Fitting a nanobody to the helical face of an LprI-like domain

A surface that mixes hydrocarbon with charge poses a double problem: a binder must cover the greasy parts without burying a charge that has no partner. The target here, a lysozyme inhibitor LprI-like N-terminal domain-containing protein from Pseudomonadota, presents such a surface, with leucines and valines lying among acidic and basic side chains, mostly on helices. Every structure and binding outcome below comes from a model, and none has been measured.

Target sequence: MTKLFALVPPLVLLTLSAADPARAASFACDKAGTPDETAICAHLPLNDMDVEMATRFAILKDVLPMGGQTKLRDDQETWLKERHACGADLACLRGLYETRLKVLRGVLAEFAKQGPQ

Starting nanobody: QVQLQESGGGLVQAGGSLRLSCAASERTFDIYDMGWFRQAPGREREFLAQISYNGRKTYYAESVKDRTTISRDNAKNTVYLEMNNLNADDTGIYFCAAKLPFQPNREEDYLYWGQGTQVTVSS

Backbone model:
Amino acid sequence: MTKLFALVPPLVLLTLSAADPARAASFACDKAGTPDETAICAHLPLNDMDVEMATRFAILKDVLPMGGQTKLRDDQETWLKERHACGADLACLRGLYETRLKVLRGVLAEFAKQGPQ
Amino acid sequence: QVQLQESGGGLVQAGGSLRLSCAASERTFDIYDMGWFRQAPGREREFLAQISYNGRKTYYAESVKDRTTISRDNAKNTVYLEMNNLNADDTGIYFCAAKLPFQPNREEDYLYWGQGTQVTVSS
């Protein structure tokens, strides 16, 4: 009887370890369909800021009460419309991300000072 | 910690207008929603107006919305209250306050408060 065990175990281990990598920011770059998204994907500093923004947004969404989550999502939707309006303008995009990150970082830092809720 | 200082109070004629300023000494002023409150002698403090951290949204108490404007200049770390058509009932101590965005708009959610500025409306 030949042993058939060599093909199955490695796949399950690898897929579970990679199941929840940090997702590409607010969109997948192979699906970029607008000038702002294309510029973000083509410019590493913008891509890095988008990853940080999405990460901090996700953390805030998890720690805010339900009413705060709704306000956060509505505010993010408005910001994304502003990002879209920048088009491929790198200075416009950088300024928007810098301002957005200042808010998300600062709110998280202040939240942390208040201690566990 | 945000330190807030109101200015622009004093004696104002009935029917006149008021412009208050609130200066913050903190570089992160533009991450806070800002509000104005007032307290008449012997009464509870009441909400007047709030402006979002980026200035896009404003909220007003119904009793004053027709004659009140809140604004902010984040480059100057300053929030303003303008109120027209003043009367004796507008006499009191006016406070600015700061809260985190993305939270309920209630007085208990305001974390930092100024010391207040007196406004007195002469009849």

Numbering is sequential along each chain, without an antibody scheme. Mutations are always in the binder, and each mutant is built from and compared with the incumbent, the best design so far.

At the start, the binder's CDR1 lies against target Lys102, Val103 and Gly106. Its CDR2 reaches target Asp75, Glu82 and Arg100, while CDR3 sets Phe102 against target Lys71, Leu72, Asp75 and Val107.

Ile31→Tyr/Gln103→Met/Asn105→Asp is predicted to be favorable. In CDR1, Tyr31 covers target Val103 and Gly106 as isoleucine did, but leaves Lys102. In CDR3, Met103 keeps the backbone hydrogen bond to target Lys71 and adds nonpolar contact with Pro65, while Asp105 turns a glancing approach to Lys71 into a salt bridge. Binder Phe102 also reaches target Leu64. Both packing and charge pairing may contribute, and all three mutations enter the incumbent.

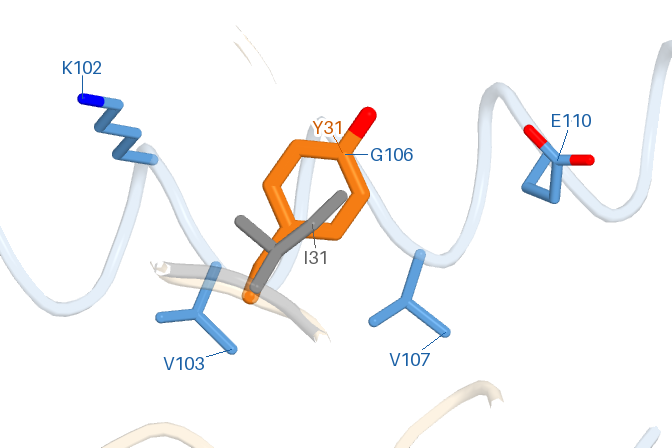
Ile31→Tyr near target Val103 and Gly106, with the old side chain gray, the new one orange and target residues blue. The close-ups each come from a single predicted structure, whose polar contacts are dashed; the discussion ignores those that don't recur across predictions.

The computed outcome for Tyr31→Ile/Arg56→Lys/Leu111→Asp is a loss. The binder shifts to a different pose, with Ile31 against target Glu77. Position 56 in CDR2 loses its salt bridge to target Glu82, and position 111 in CDR3 leaves target Glu110 to pair with Lys61. A new salt bridge, then, need not mean a better interface.

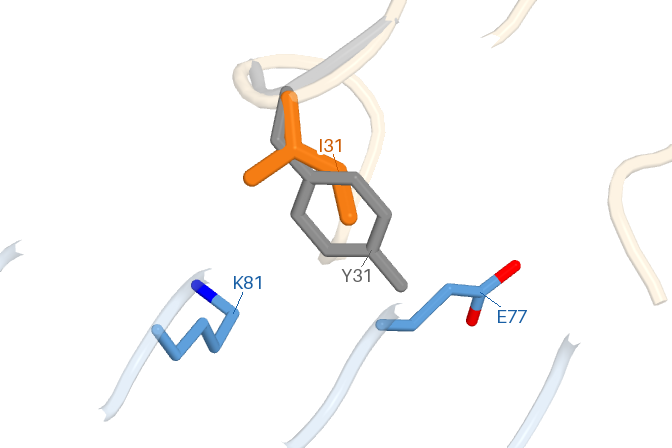
Tyr31→Ile near target Glu77 and Lys81, with the old binder laid onto the new pose.

With Tyr53→Asn/Leu100→Asn/Phe102→Leu, the binder is expected to bind far more loosely, and the model cannot place it reliably. In the incumbent, Tyr53 of CDR2 hydrogen-bonds to target Asp75 and Arg100, Leu100 covers target Glu110 and Phe111, and Phe102 sits against target Leu64 and Leu72. Losing both rings and making the leucine polar probably removes too much packing.

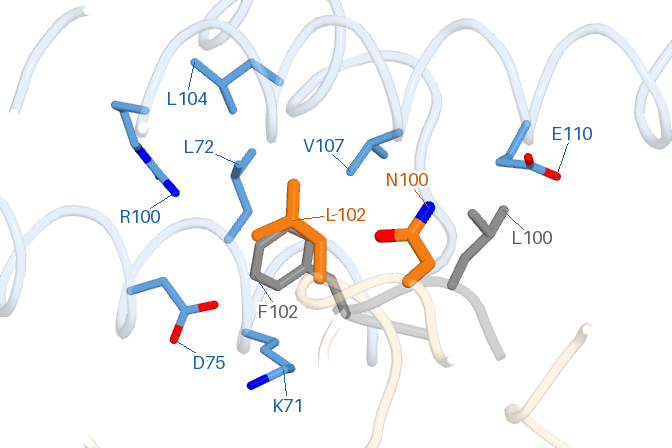
Phe102→Leu and Leu100→Asn near target Leu72, Asp75, Val107 and Glu110.

Asp109→Tyr moves predicted binding upward. Neither side chain at this CDR3 position touches the target consistently, so direct contact does not explain the gain. Elsewhere, binder Phe102 trades target Lys71 for Val103, and binder Met103 loses its backbone hydrogen bond, which suggests that the loop resettles. Tyr109 is carried forward.

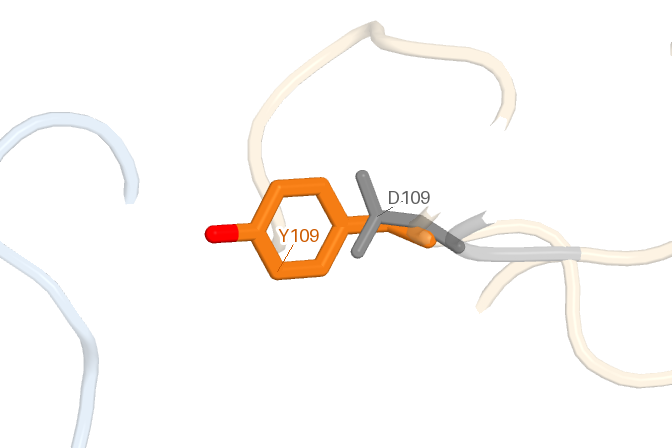
Asp109→Tyr, with no target residue close enough to draw.

According to the prediction, Lys99→Leu makes the binder worse at holding the target. This CDR3 lysine lies close to target Lys71, so removing its charge ought to relieve repulsion. Leucine only grazes Lys71, and binder Met103 regains its backbone hydrogen bond. These contacts leave the loss unexplained.

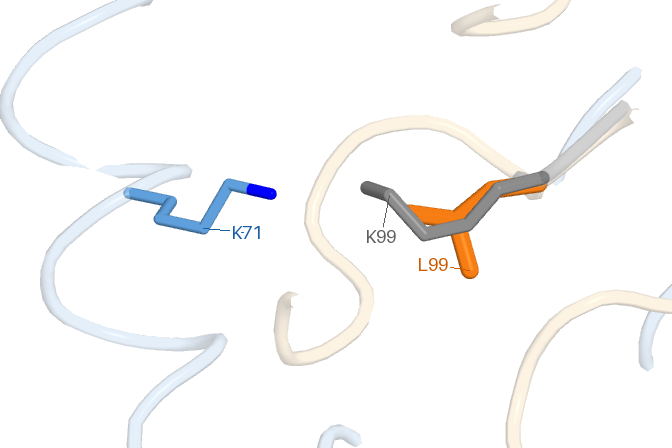
Lys99→Leu beside target Lys71.

Introducing Lys99→Leu/Arg106→Gly/Leu111→Ile leaves predicted affinity about where it was. Leu99 and Gly106 make no lasting contact, nor did Arg106, and Ile111 merely brushes target Gln114, much as leucine did. Binder Met103 recovers its backbone hydrogen bond while binder Phe102 loses target Leu60, perhaps an even trade. The incumbent stays.

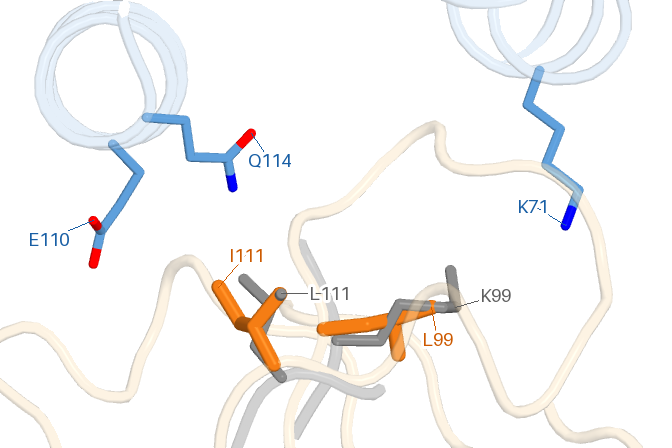
Leu111→Ile and Lys99→Leu with target Lys71, Glu110 and Gln114.

Tyr31→Glu/Phe102→Asp/Asp105→Trp is computed to be strongly unfavorable, and no dependable pose emerges. Phe102 normally nests among target Leu60, Leu64, Leu72 and Val103, where a carboxylate would shed water with little in return, and it also touches target Asp75, which would repel one. The mutant additionally puts charge on the ring's site at position 31 and removes the acid paired with target Lys71.

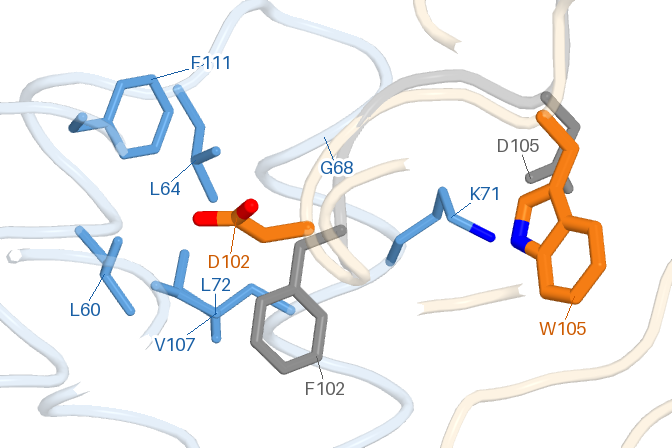
Phe102→Asp and Asp105→Trp laid onto the earlier pose, near target Leu60, Leu64, Lys71 and Leu72.

The modelled outcome for Arg56→Asn is a wash. The salt bridge to target Glu82 dwindles to a faint contact, so it apparently contributes little, as is common for ion pairs that compete with water. The incumbent keeps Arg56.

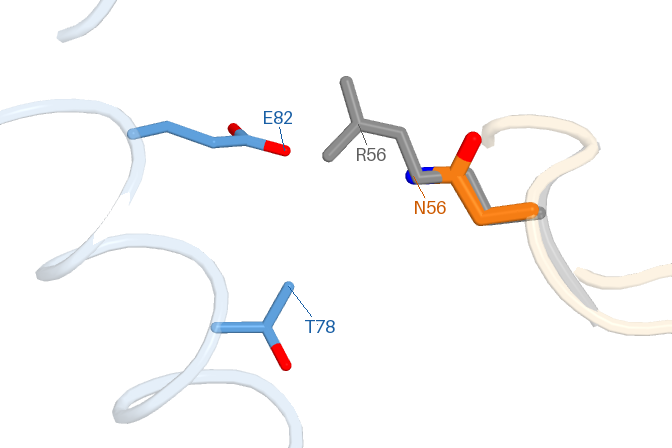
Arg56→Asn near target Thr78 and Glu82.

Carrying Tyr32→Trp/Tyr53→Gln/Tyr112→Leu, the binder is predicted to bind much more loosely and has no trustworthy placement. Tyr32 in CDR1 and Tyr112 at the end of CDR3 had hydrogen-bonded to target Glu110, and Tyr53 to target Asp75 and Arg100. Tyrosine offers a hydroxyl on a rigid packing surface, a combination that none of the replacements reproduces.

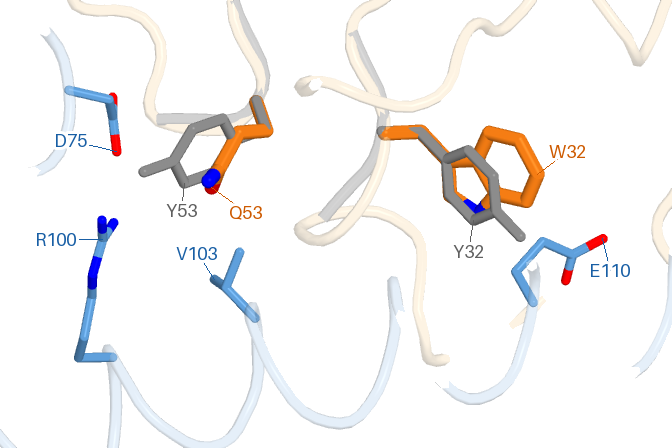
Tyr53→Gln and Tyr32→Trp laid onto the earlier pose, near target Asp75, Arg100 and Glu110.

Tyr32→Arg/Met103→Glu/Pro104→Tyr sends predicted binding sharply downward, leaving the pose uncertain. In the incumbent, Met103 rests on target Pro65 and Phe111, and Pro104 fits against the target's loop at Pro65 and Gly67. Charge and bulk plausibly suit this close, nonpolar fit poorly. Arginine could in principle replace Tyr32 as a partner for target Glu110, but it does not rescue the mutant.

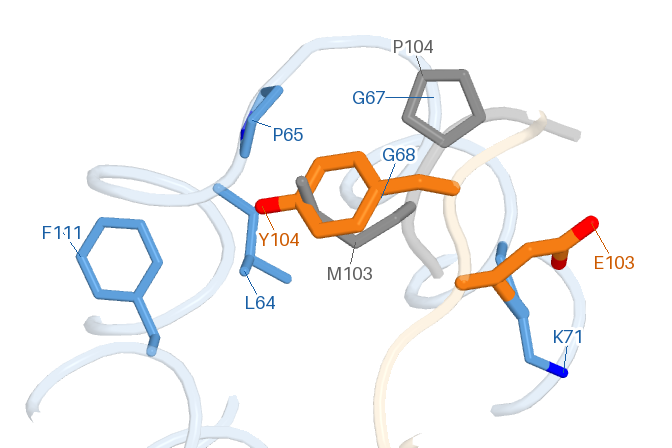
Pro104→Tyr and Met103→Glu near target Pro65, Gly67 and Phe111.

By the model's account, Tyr31→Asn/Met103→Val/Asp105→Lys makes the binder far worse at holding the target, with no convincing pose. Lys105 would face target Lys71 with a like charge where there had been a salt bridge. The smaller Asn31 and Val103 of the binder probably also give up packing, on target Val103 and Pro65 respectively.

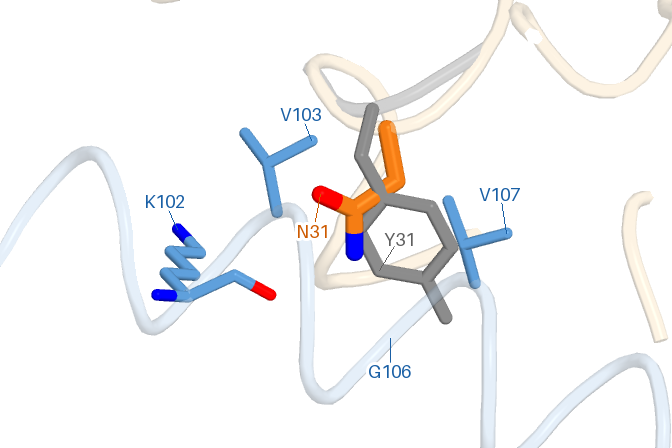
Tyr31→Asn laid onto the earlier pose, near target Val103 and Gly106.

Introducing Asp30→Glu/Tyr59→Val/Met103→Glu lowers predicted affinity. In CDR1, Glu30 keeps the salt bridge to target Lys102 but not the packing, and Val59 beside CDR2 drops a marginal contact with target Lys71. Glu103 retains target Phe111 but loses Pro65, and binder Phe102 slips off target Val103. Thinner packing is a likely cause. Since a pose survives, Glu103 alone probably did not cause the earlier collapse.

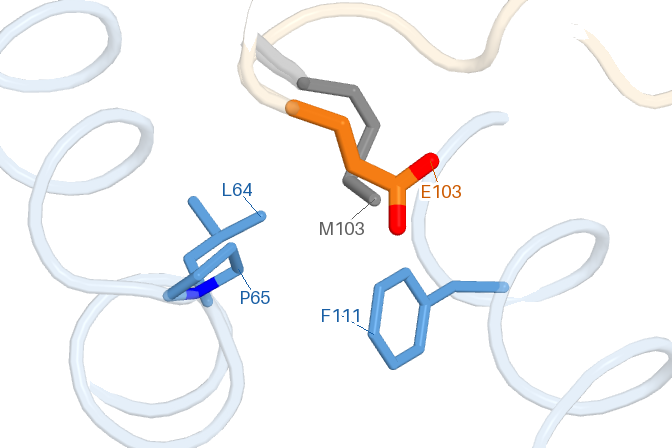
Met103→Glu near target Leu64, Pro65 and Phe111.

Lys99→Leu/Pro101→Ala/Leu111→Ile is predicted to be strongly favorable, and all three mutations join the incumbent. Leu99 removes the like charge near target Lys71, Ala101 eases away from target Val107, and Ile111 settles onto target Gln114. Around them, binder Asp33 forms a salt bridge with Lys71, binder Leu100 reaches Val107 and binder Thr28 meets target Glu110, although binder Tyr112 loses its hydrogen bond there.

Recall that Leu99 was a loss alone and neutral alongside Ile111 and Gly106. Replacing the rigid proline may let CDR3 reseat so that the other changes pay off, but Ala101 is never tested alone.

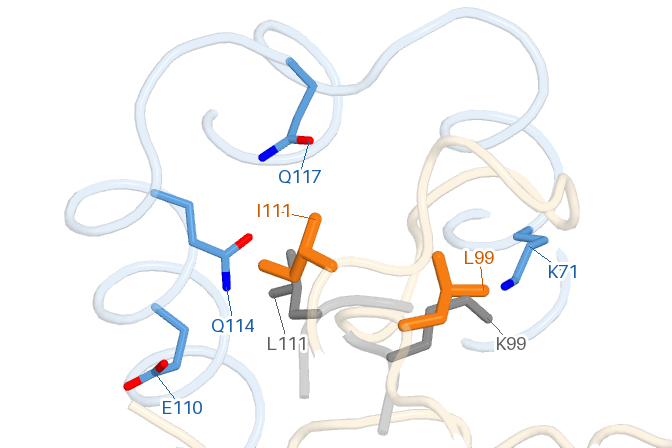
Leu111→Ile and Lys99→Leu with target Lys71, Glu110 and Gln114.

For Leu100→Pro/Tyr109→Leu/Tyr112→Gly, the computed result is a loss. Pro100 keeps target Glu110 but gives up Val107 and Phe111. Leu109 misses target Pro65, which Tyr109 had come to cover, and Gly112 loses a light touch on target Gln114. CDR1 gains some contacts and loses another, apparently without making up for the lost CDR3 packing.

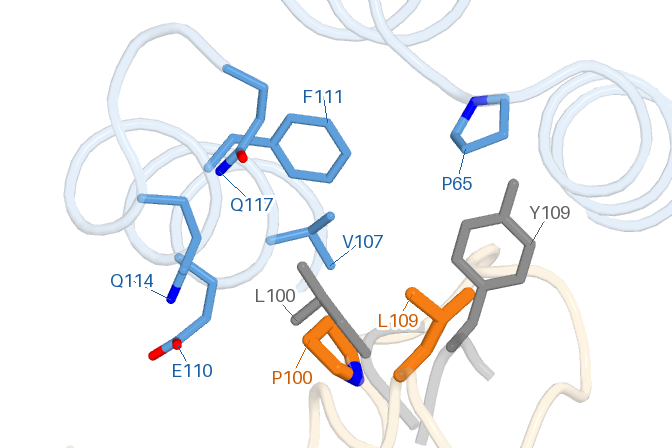
Leu100→Pro and Tyr109→Leu near target Pro65, Val107, Glu110 and Phe111.

Once Arg56→Gly/Leu100→Ile/Phe102→Trp is introduced, the binder is expected to bind far more loosely, and its position cannot be settled. The bridge from Arg56 to target Glu82 seemed dispensable earlier, so suspicion falls on CDR3. Tryptophan may be too large for the space among target Leu60, Leu64 and Leu72, and isoleucine branches differently against target Val107 and Phe111. Being hydrophobic may not be enough when the shape differs.

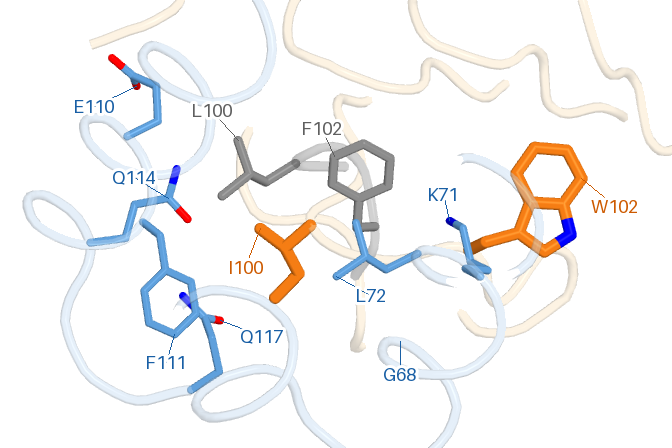
Phe102→Trp and Leu100→Ile laid onto the earlier pose, near target Leu72, Glu110 and Phe111.

Thr28→Tyr drives predicted binding steeply downward, and no reliable pose remains. Here the cause is a single mutation. The small CDR1 threonine rests against target Glu110, and a large ring presumably cannot fit without disturbing the loop or its seating.

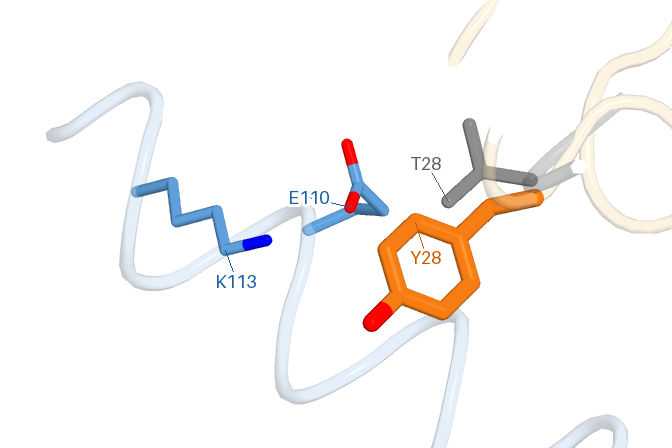
Thr28→Tyr laid onto the earlier pose, near target Glu110 and Lys113.

The prediction has Tyr31→Pro/Tyr32→Ile/Arg56→Lys making the binder much worse at holding the target, without a credible pose. Isoleucine cannot supply Tyr32's hydrogen bonds to target Glu110 and Gln114, and proline may distort CDR1 where it covers target Val103 and Gly106. These seem likelier causes than the charge-preserving swap opposite target Glu82.

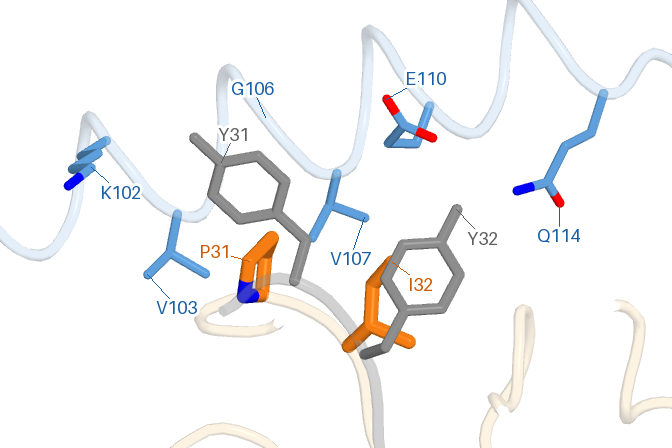
Tyr31→Pro and Tyr32→Ile laid onto the earlier pose, near target Val103, Gly106, Glu110 and Gln114.

Introducing Tyr31→Ile/Asp105→Asn/Tyr109→Asp keeps predicted affinity about level, although all three revert to starting residues. Ile31 packs along target Gly106, Val107 and Glu110, Asn105 holds target Lys71 by a hydrogen bond instead of a salt bridge, and Asp109 leaves target Pro65. Binder Tyr112 regains target Glu110 as binder Thr28 loses it. Earlier gains can evidently become dispensable in a new background. The incumbent is unchanged.

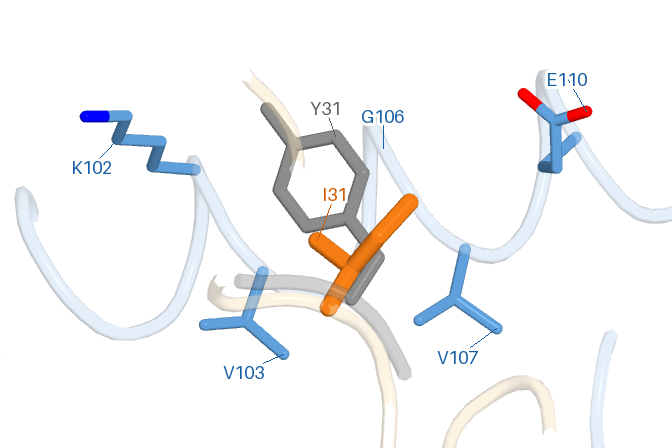
Tyr31→Ile near target Val103, Gly106, Val107 and Glu110.

Tyr31→His/Tyr32→Glu/Asp105→Tyr is modelled as highly unfavorable, with no well-defined pose. Glu32 would put an acid beside target Glu110, where tyrosine donated a hydrogen bond. His31 offers target Val103 a more polar ring, and Tyr105 forfeits the salt bridge to target Lys71. That bridge proved replaceable, making repulsion or bulk the more plausible explanation.

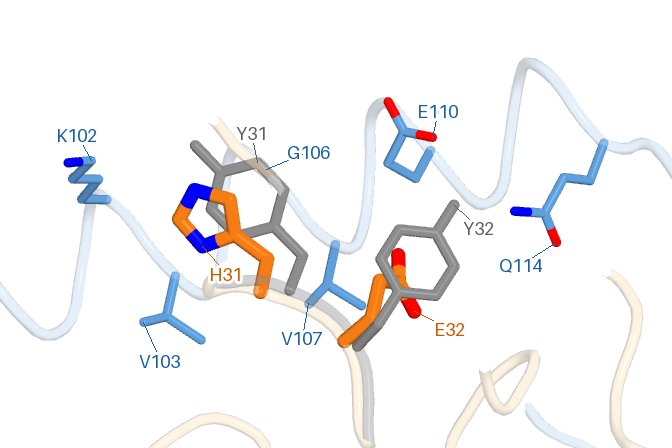
Tyr31→His and Tyr32→Glu laid onto the earlier pose, near target Val103, Glu110 and Gln114.

The best design overall carries Ile31→Tyr/Lys99→Leu/Pro101→Ala/Gln103→Met/Asn105→Asp/Asp109→Tyr/Leu111→Ile. It is predicted to bind far better than the starting nanobody, and the model is confident of its interface.

Final nanobody: QVQLQESGGGLVQAGGSLRLSCAASERTFDYYDMGWFRQAPGREREFLAQISYNGRKTYYAESVKDRTTISRDNAKNTVYLEMNNLNADDTGIYFCAALLAFMPDREEYYIYWGQGTQVTVSS

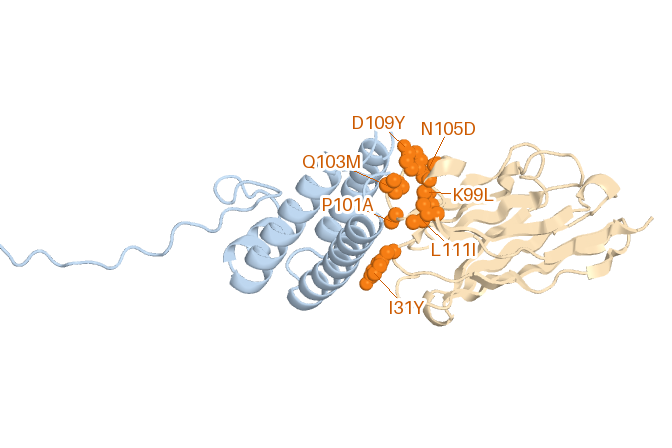
The final complex, with the target pale blue, the binder pale orange and side chains that differ from the start shown as orange spheres.

The predictions favor a well-fitted nonpolar center in CDR3. Binder Phe102 fills the patch around target Leu60, Leu64 and Leu72, binder Leu100 covers target Val107 and Phe111, and binder Met103 and Pro104 lie against the target's Pro65 loop. Beside this center, the favored designs keep tyrosines at binder positions 32 and 53, bonding to target Glu110 and Gln114 and to target Asp75 and Arg100, respectively. Support for these choices comes from combined mutations, so their individual shares remain uncertain.

Target Lys71 is best met by acidic or neutral polar partners, such as binder Asp33 and either Asp or Asn at 105. Binder position 31 accepts tyrosine or isoleucine, depending on background, and the salt bridge from binder Arg56 appears optional. Leu99 and Ile111 are favored in company with Ala101. The predictions discourage bulk at binder position 28, charge or altered shape in the nonpolar center, a base at 105 facing target Lys71, and an acid at 32 facing target Glu110.